# Side-chain requirements at a nanobody–NapD interface

The target was the chaperone NapD from Paraburkholderia, or possibly one domain of it: MSVETRSATCEKVTSNEFHVAGVVIYAQSDRCESISQSLGMLPGAQVHVATPDGRMVVTLEGAHSLAIEEQLSAINALPGVHASALVYQHHENIESPE

The starting binder was a nanobody (VHH) of 121 residues: QLQLVESGGGLVQAGGSMRLSCAASGTAFIFEMGWHRQAPGKQRELVARIVSSGTKYDDSVKGRFTISRDNTKNTVYLQMNSLKVEDTAVYYCAAPAVLLLPDGTRPPDYWGQGTQVTVSS

Backbone model:
């Protein structure tokens, strides 16, 4: 099954959506720092916890579900990541911030 | 075991300000935190919620209330300005259940015991 052949969103970037995913990364314990550095280069990704045994808690933000999926794919490709689990998901329409 | 403890409630005159705090204890990171309130004779309603950089407010409090979070302390705050008698309620801190745990189970929602806010005219 090819994910890349399909438009993943019913809505365009102009739909003013806010998507958040909470992810637990299971990584080699000596790779957590390099993984954190790589995540710092992903817009919308933030590391909140990294334990000595290689578990990392990360939030991913994006304007649509495809952005979250791309971030997840990037995470799973990082050296030292054994697995990741999506443990929280939320989306909403954004109204004017004021 | 996660526990949520509210503080900062009390009596305040209309037009005044008050800051509520909710501290989460336990080892788990909490992705979403928020405030609900229940006025006498009414159903509990969402006041404000924060998840990552996103905030949402009930229309009745927009421009007057601000939710914020300190992830280093697992603490959420509700700054309440320009208080009205209609804001009188018990305010509850909440952390809704995550979608699923890695083992495939769903944890229950977590609620604090509530803190009374009374706005006098």
């Amino acid at each position: 099954m090819s994910v890349e052949t399909r438009s993943a969103t019913c809505e365009k970037v102009t739909s003013n959506e806010f998507h958040v995913a909470g992810v637990v990364i299971y990584a080699q314990s000596d790779r957590c720092e390099s993984i954190s550095q790589s995540l710092g280069m992903l817009p919308g990704a933030q590391v909140h916890v990294a334990t000595p045994d290689g578990r990392m808690v990360v939030t991913l933000e994006g304007a649509h579900s495809l952005a979250i999926e791309e971030q997840l794919s990037a995470i799973n490709a990082l050296p030292g990541v054994h697995a990741s689990a999506l443990v929280y998901q939320h989306h909403e329409n954004i109204e004017s911030p004021e | 075991q996660l526990q949520l403890v509210e503080s900062g409630g009390g009596l305040v005159q209309a037009g005044g300000s008050m800051r509520l705090s909710c501290a989460a204890s336990g080892t788990a990171f909490i992705f979403e935190m928020g405030w609900h309130r229940q006025a006498p004779g009414k159903q509990r309603e969402l006041v404000a919620r924060i998840v990552s950089s996103g905030t949402k407010y009930d229309d009745s409090v927009k421009g007057r209330f601000t939710i914020s979070r300190d992830n280093t302390k697992n603490t959420v705050y509700l700054q309440m300005n320009s208080l009205k008698v209609e804001d009188t309620a018990v305010y509850y801190c909440a952390a809704p259940a995550v979608l699923l745990l890695p083992d495939g189970t769903r944890p229950p929602d977590y609620w604090g015991q509530g803190t009374q806010v009374t706005v006098s005219s």

The site lay on the β-strands of NapD. In the starting model, binder Phe29 and Phe31, in the first complementarity-determining region (CDR1), lay against a surface that included target His48, Val57, Val87 and Tyr88. CDR2 met target Val20 and the acidic Glu61 and Glu92, while CDR3 formed a backbone hydrogen bond with target Val87. Residues are numbered sequentially along each chain, without an antibody numbering scheme.

All structures and binding effects were computed, and none was measured. Each variant was built on, and compared with, the best design so far, termed the reference.

## The acidic edge and the CDR1 contact

The first variant, Lys56Arg/Thr105Val, was predicted to strengthen binding and became the reference. In CDR2, Lys56 had only grazed target Glu92, and arginine brushed both Glu92 and Glu95. Position 105 in CDR3 made no persistent contact as either threonine or valine. A broad guanidinium group may suit this acidic edge, but such marginal contacts did not establish which substitution mattered.

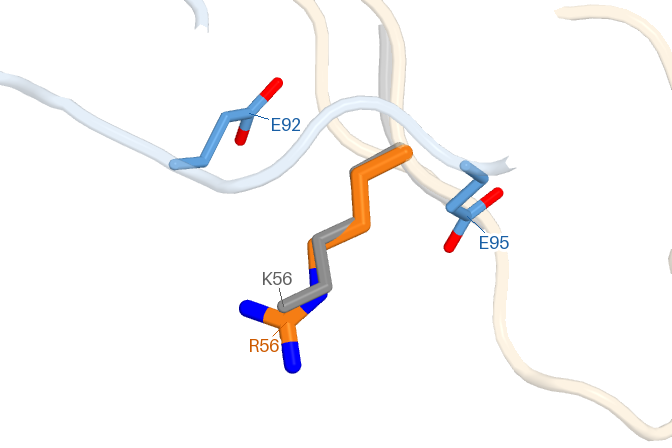
Lys56Arg beside target Glu92 and Glu95, with the old side chain in gray, the new one in orange and target residues in blue. In every panel, a dashed line is a polar contact in that particular model; the discussion ignores those that don't recur across predictions.

Phe31Ser was predicted to destabilize the complex severely. The phenyl ring had rested on target Gly22, Val57, Thr59, Val87 and Tyr88, and with serine the binder could no longer be placed reliably. A glycine in a strand leaves room that a partner's ring can fill, and a small polar side chain probably left this largely nonpolar surface uncovered.

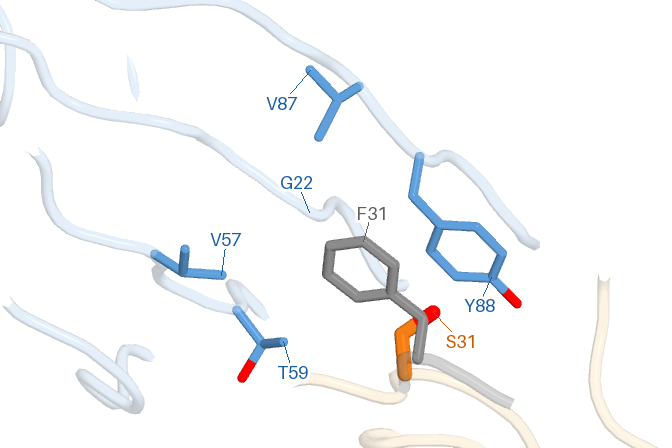
Phe31Ser, laid onto the reference pose, with target Gly22, Val57, Thr59, Val87 and Tyr88.

## CDR2 around target Glu61

The calculation strongly disfavored Ser52Ala/Arg56Tyr. Binder Ser52 had touched target Val20 and hydrogen-bonded to Glu61, whereas the variant yielded no dependable binding orientation. Alanine lacks the hydroxyl needed for that bond, and tyrosine removed a positive charge near target Glu92 and Glu95. Either loss could have contributed, and neither substitution was kept.

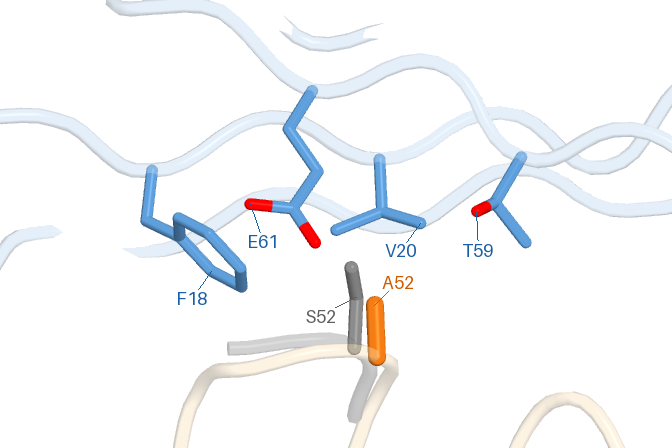
Ser52Ala with target Phe18, Val20, Thr59 and Glu61.

Ser52Arg/Tyr57Val was predicted to weaken binding and was set aside. Arg52 replaced the serine contacts with a salt bridge to target Glu61 and hydrogen bonds to Gln46 and Thr59. The binder shifted, gaining packing elsewhere but losing the backbone hydrogen bond between its Ser53 and target Glu61. Position 57 had no lasting contact before or after, so any cost of removing its ring was presumably indirect, perhaps through poorer support of CDR2.

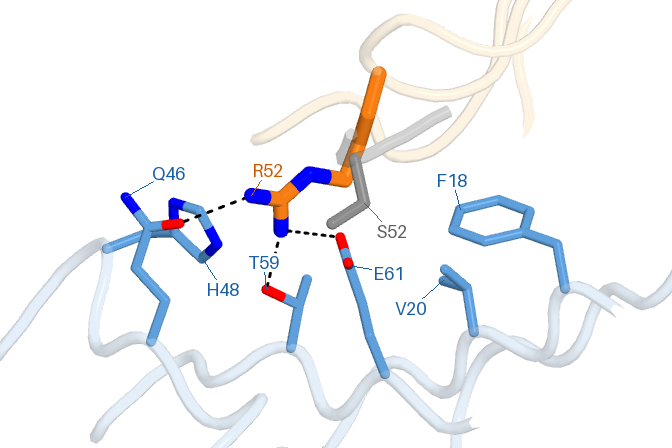
Ser52Arg among target Phe18, Val20, Gln46, His48, Thr59 and Glu61.

Ser52Arg/Pro96Lys was predicted to stabilize the complex, and both substitutions were carried forward. Arg52 lay against target Val20 and paired with Glu61, while Lys96 in CDR3 reached target Tyr88, which the proline had not. The binder again moved, bringing its Ser53 to target Phe18 and Glu92 and its Val98 to target Val57. Since Arg52 had now appeared in both a favored and a disfavored variant, its salt bridge did not decide the outcome alone; the accompanying substitution mattered.

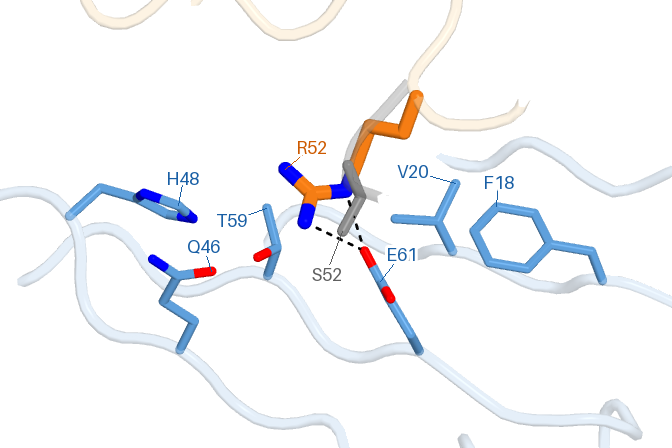
Ser52Arg in the Ser52Arg/Pro96Lys variant, with target residues including Val20, Gln46 and Glu61.

## CDR1 beside target His48 and Val57

A large predicted weakening of binding followed Phe29His. Phenylalanine had covered target His48, Val49 and Val57, and histidine kept the first two but lost Val57. Contacts also changed elsewhere, including the loss of packing between binder Val105 and target Tyr26. The smaller, more polar imidazole was probably a poor match for the valine surface, and Phe29 was retained.

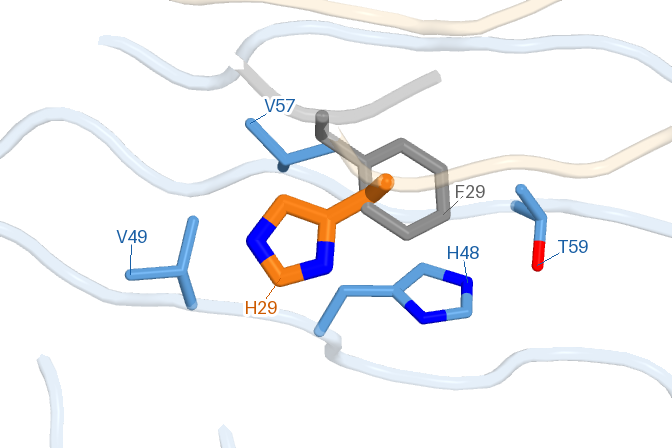
Phe29His with target His48, Val49, Val57 and Thr59.

Phe29Tyr/Glu32Tyr was also heavily disfavored by the calculation. In a shifted pose, Tyr29 touched target His48 and Thr59 but neither Val49 nor Val57. Tyr32 lost the hydrogen bond and packing that glutamate had made with target Tyr88, and binder Phe31 lost contact with target Val87. Both replacements of Phe29 thus added polarity and gave up target Val57, although here the change at position 32 may have been equally responsible.

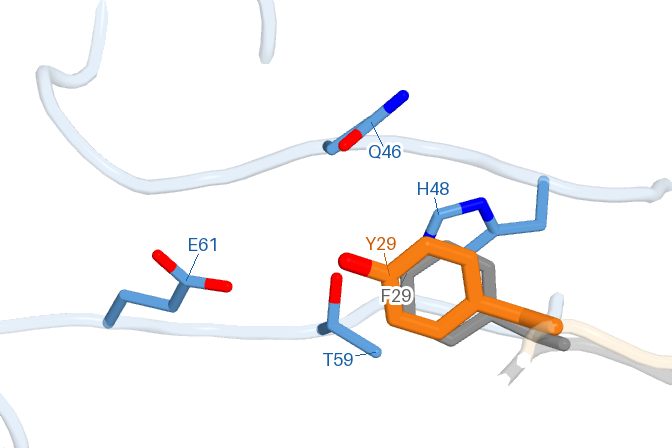
Phe29Tyr, with the reference binder laid onto the new pose, near target Gln46, His48, Thr59 and Glu61.

## The flanks at target Glu92, Phe18 and Arg55

Arg56Gly/Leu101Tyr was predicted to destabilize the complex greatly. In the reference, Arg56 had come to form a salt bridge with target Glu92, and Leu101 in CDR3 made a backbone hydrogen bond to target Arg55. The variant had no credible docked arrangement. Glycine removed the charge and may have loosened CDR2, although this pair alone could not separate the two substitutions.

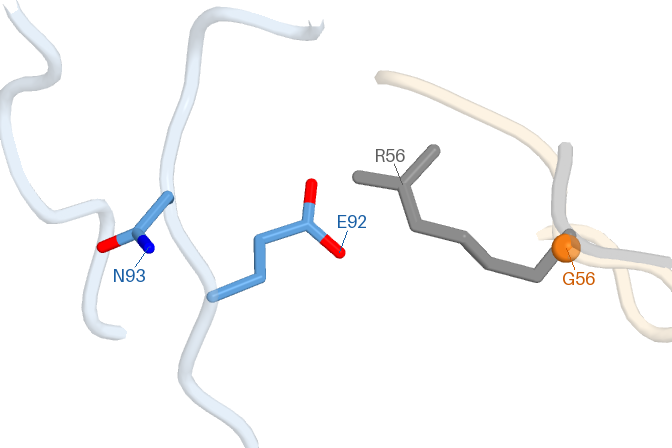
Arg56Gly, laid onto the reference pose, beside target Glu92 and Asn93.

The calculation favored Ala28Gly/Gly54Tyr, which became the reference. Where Gly54 had made no steady contact, the tyrosine ring lay against target Phe18 and the loop residue Ile94. Binder Arg49 regained a salt bridge to target Glu92, while binder Ser53 gave up its contacts with Phe18 and Glu92. Position 28 stayed off the target, so the new hydrophobic packing was the more evident explanation, though it was not tested alone.

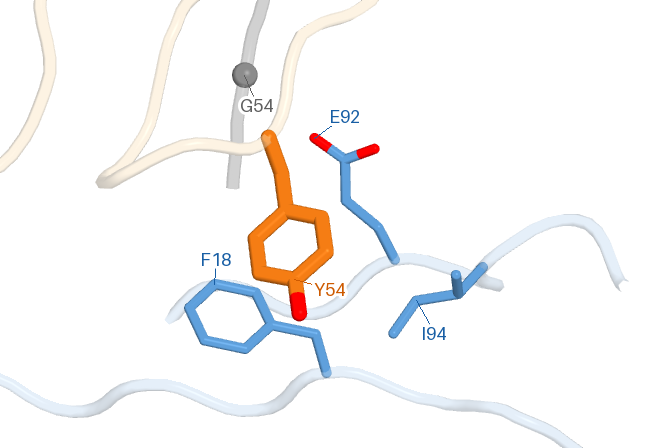
Gly54Tyr with target Phe18, Glu92 and Ile94.

Leu101Tyr by itself left predicted binding essentially unchanged and was not adopted. The hydrogen bond to target Arg55 persisted, as expected of a backbone interaction, although neighboring binder Leu100 lost some packing. This tolerance suggested that the earlier penalty of Arg56Gly/Leu101Tyr had come mainly from position 56.

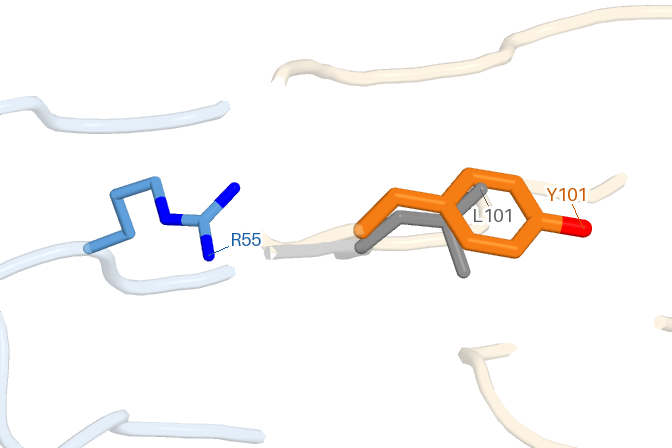
Leu101Tyr beside target Arg55.

Glu32Gly/Tyr54Ala was predicted to weaken binding, so the reference stood. Glycine abolished the hydrogen bond and packing with target Tyr88, and alanine still touched target Phe18 but fell short of Ile94. Each truncation removed contacts from a different part of the site, and the cost could not be divided between them.

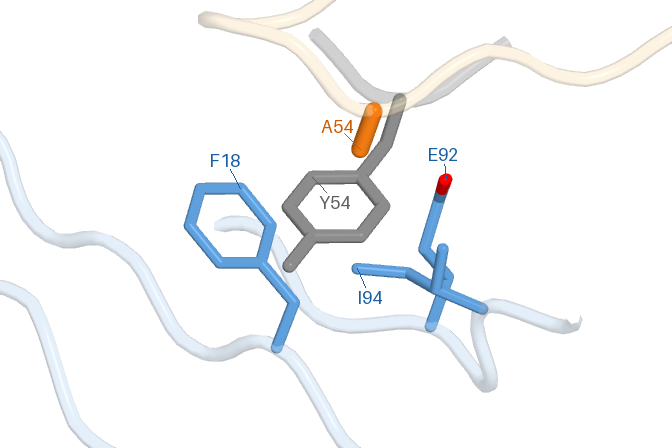
Tyr54Ala with target Phe18, Glu92 and Ile94.

## The hydrophobic face around target Val57 and Val87

For Phe31Tyr/Leu100Phe, the calculation predicted a large destabilization. Tyr31 kept most of the phenylalanine contacts but lost target Val57. In CDR3, Leu100 had fitted against target Val24, Thr51, Arg55 and Val57, and phenylalanine exchanged Val24 for Val49. The added hydroxyl at position 31 may have been hard to bury, and a rigid ring at position 100 may have fitted less well than a branched chain.

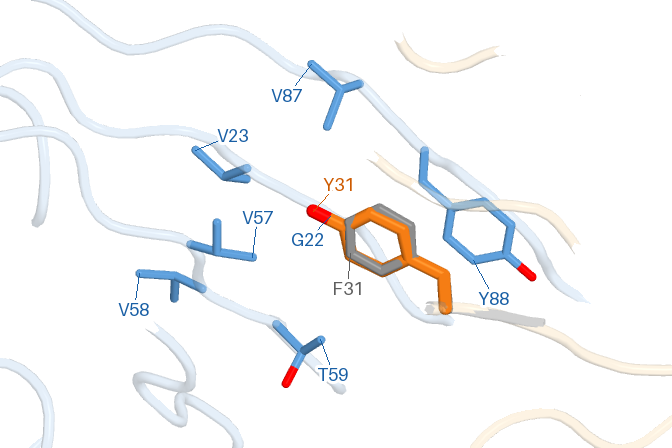
Phe31Tyr with target residues including Gly22, Val57, Thr59, Val87 and Tyr88.

Lys96Phe/Leu100Phe was likewise predicted to weaken binding sharply. Phe96 touched target Tyr88 as lysine had, Phe100 again left target Val24 for Val49, and binder Arg52 lost contact with target Phe18. The presence of Leu100Phe in two strongly disfavored variants suggested a preference for leucine, although neither variant isolated it. Both pairs were discarded.

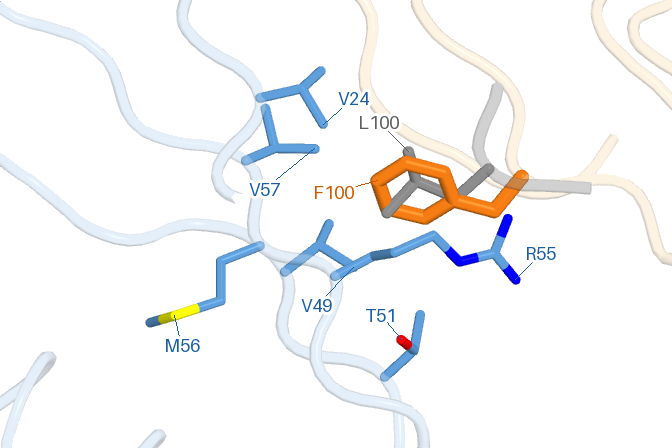
Leu100Phe among target Val24, Val49, Thr51, Arg55, Met56 and Val57.

Phe31Leu/Tyr54Arg was disfavored by the calculation. Of the surface covered by Phe31, leucine retained only target Tyr88, whereas Arg54 preserved the packing against target Phe18 and Ile94. The contacts therefore pointed to position 31, where hydrophobicity without a broad ring seemed insufficient, but a cost from the new charge at position 54 could not be excluded.

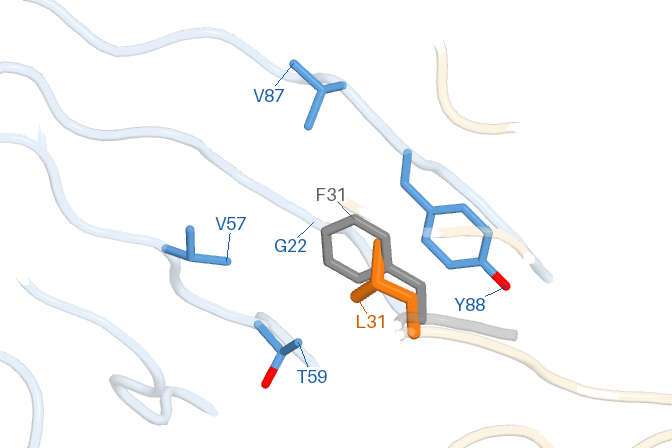
Phe31Leu with target Gly22, Val57, Thr59, Val87 and Tyr88.

Pro107Leu, in CDR3, was predicted to strengthen binding and entered the reference. Proline had scarcely reached target Val87, and leucine settled against it. Binder Val98 lost its own contact with that valine, while binder Val51 gained one with target Val20. The longer aliphatic side chain probably covered Val87 more effectively, although release of the proline's backbone constraint may also have helped.

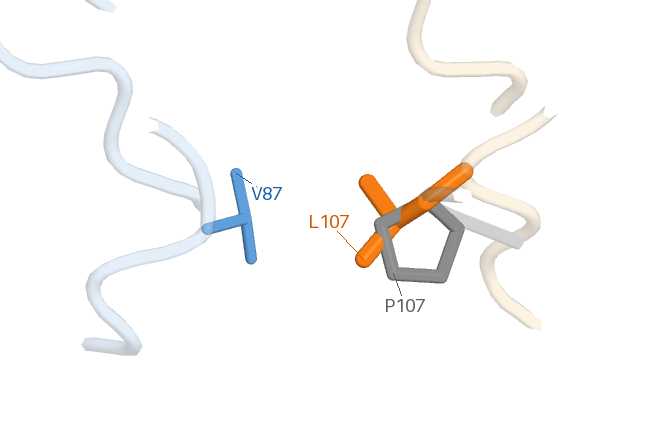
Pro107Leu beside target Val87.

Phe31Asn was predicted to destabilize the complex and was rejected. Like leucine, asparagine touched only target Tyr88, losing Gly22, Val57, Thr59 and Val87, and binder Val98 also withdrew from target Val57. This single substitution supported the inference that the position called for a large, flat, nonpolar side chain.

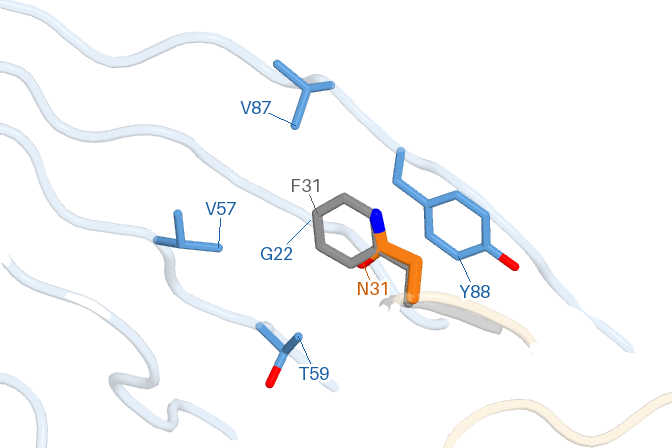
Phe31Asn with target Gly22, Val57, Thr59, Val87 and Tyr88.

## CDR2 between target Glu61 and Ile94

Arg52Ser/Tyr54Val was neither favored nor disfavored to any clear degree, and the reference was kept. Arg52 had packed against target Phe18, Val20 and Glu61, with a hydrogen bond to Gln46 and a salt bridge to Glu61. Serine retained the Phe18 contact and hydrogen-bonded to Glu61. Val54 still reached target Phe18 and Ile94 and also touched Glu92. Smaller residues apparently sufficed when they preserved these interactions, although opposing effects of the two substitutions could have cancelled.

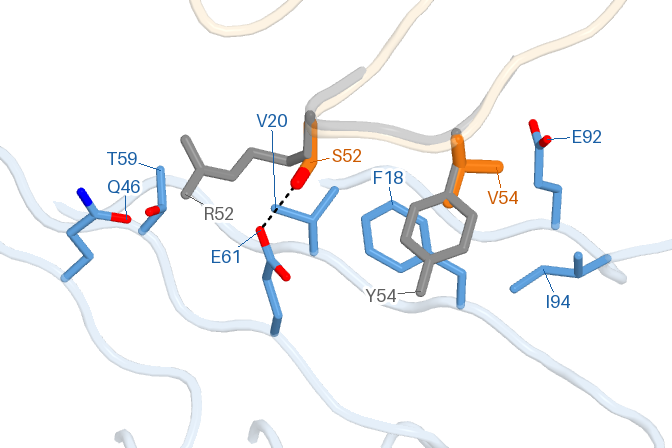
Arg52Ser/Tyr54Val with target Phe18, Val20, Gln46, Thr59, Glu61, Glu92 and Ile94.

## The interface as a whole

The best design was the reference established by Pro107Leu, carrying Ala28Gly/Ser52Arg/Gly54Tyr/Lys56Arg/Pro96Lys/Thr105Val/Pro107Leu. The calculation favored it strongly over the starting nanobody, and its interface was modelled with confidence.

Its sequence was: QLQLVESGGGLVQAGGSMRLSCAASGTGFIFEMGWHRQAPGKQRELVARIVRSYTRYDDSVKGRFTISRDNTKNTVYLQMNSLKVEDTAVYYCAAKAVLLLPDGVRLPDYWGQGTQVTVSS

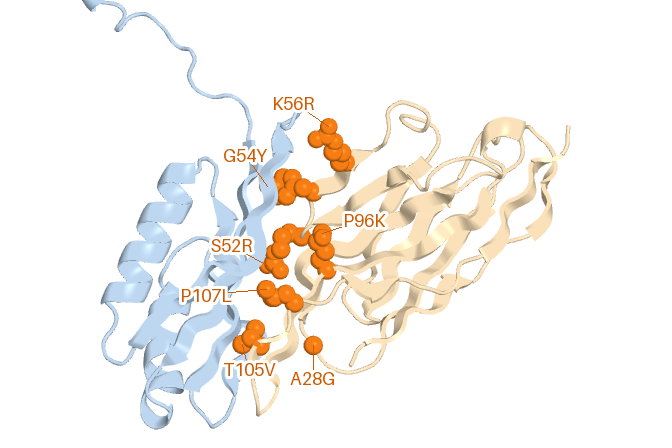
The final complex, with NapD in pale blue, the binder in pale orange and side chains that differ from the start as orange spheres.

The predictions favored closely fitted nonpolar side chains on the strands of NapD. Binder Phe31, over target Gly22, Val57, Val87 and Tyr88, and binder Phe29, beside target His48 and Val57, had the clearest support: every variant replacing either was disfavored, whether the new residue was smaller, more polar or a tyrosine. In CDR3, leucine was favored over proline at position 107, against target Val87, and leucine appeared preferable to phenylalanine at position 100, against target Val24.

Around this core, the predictions favored polar partners for the target's acidic residues: Arg56 alongside Arg49 for target Glu92, and a hydrogen-bond donor, arginine or serine, at position 52 for target Glu61. They also favored a side chain at position 54 large enough to span target Phe18 and Ile94, and retention of binder Glu32 against target Tyr88. These preferences were less certain, resting on paired substitutions or, for Arg49, on contacts alone. Position 101, which bonded through its backbone, tolerated tyrosine. The changes to avoid, on the computed evidence, were replacing either CDR1 phenylalanine, placing a phenyl ring at position 100, and trimming positions 32, 52, 54 or 56 to glycine or alanine.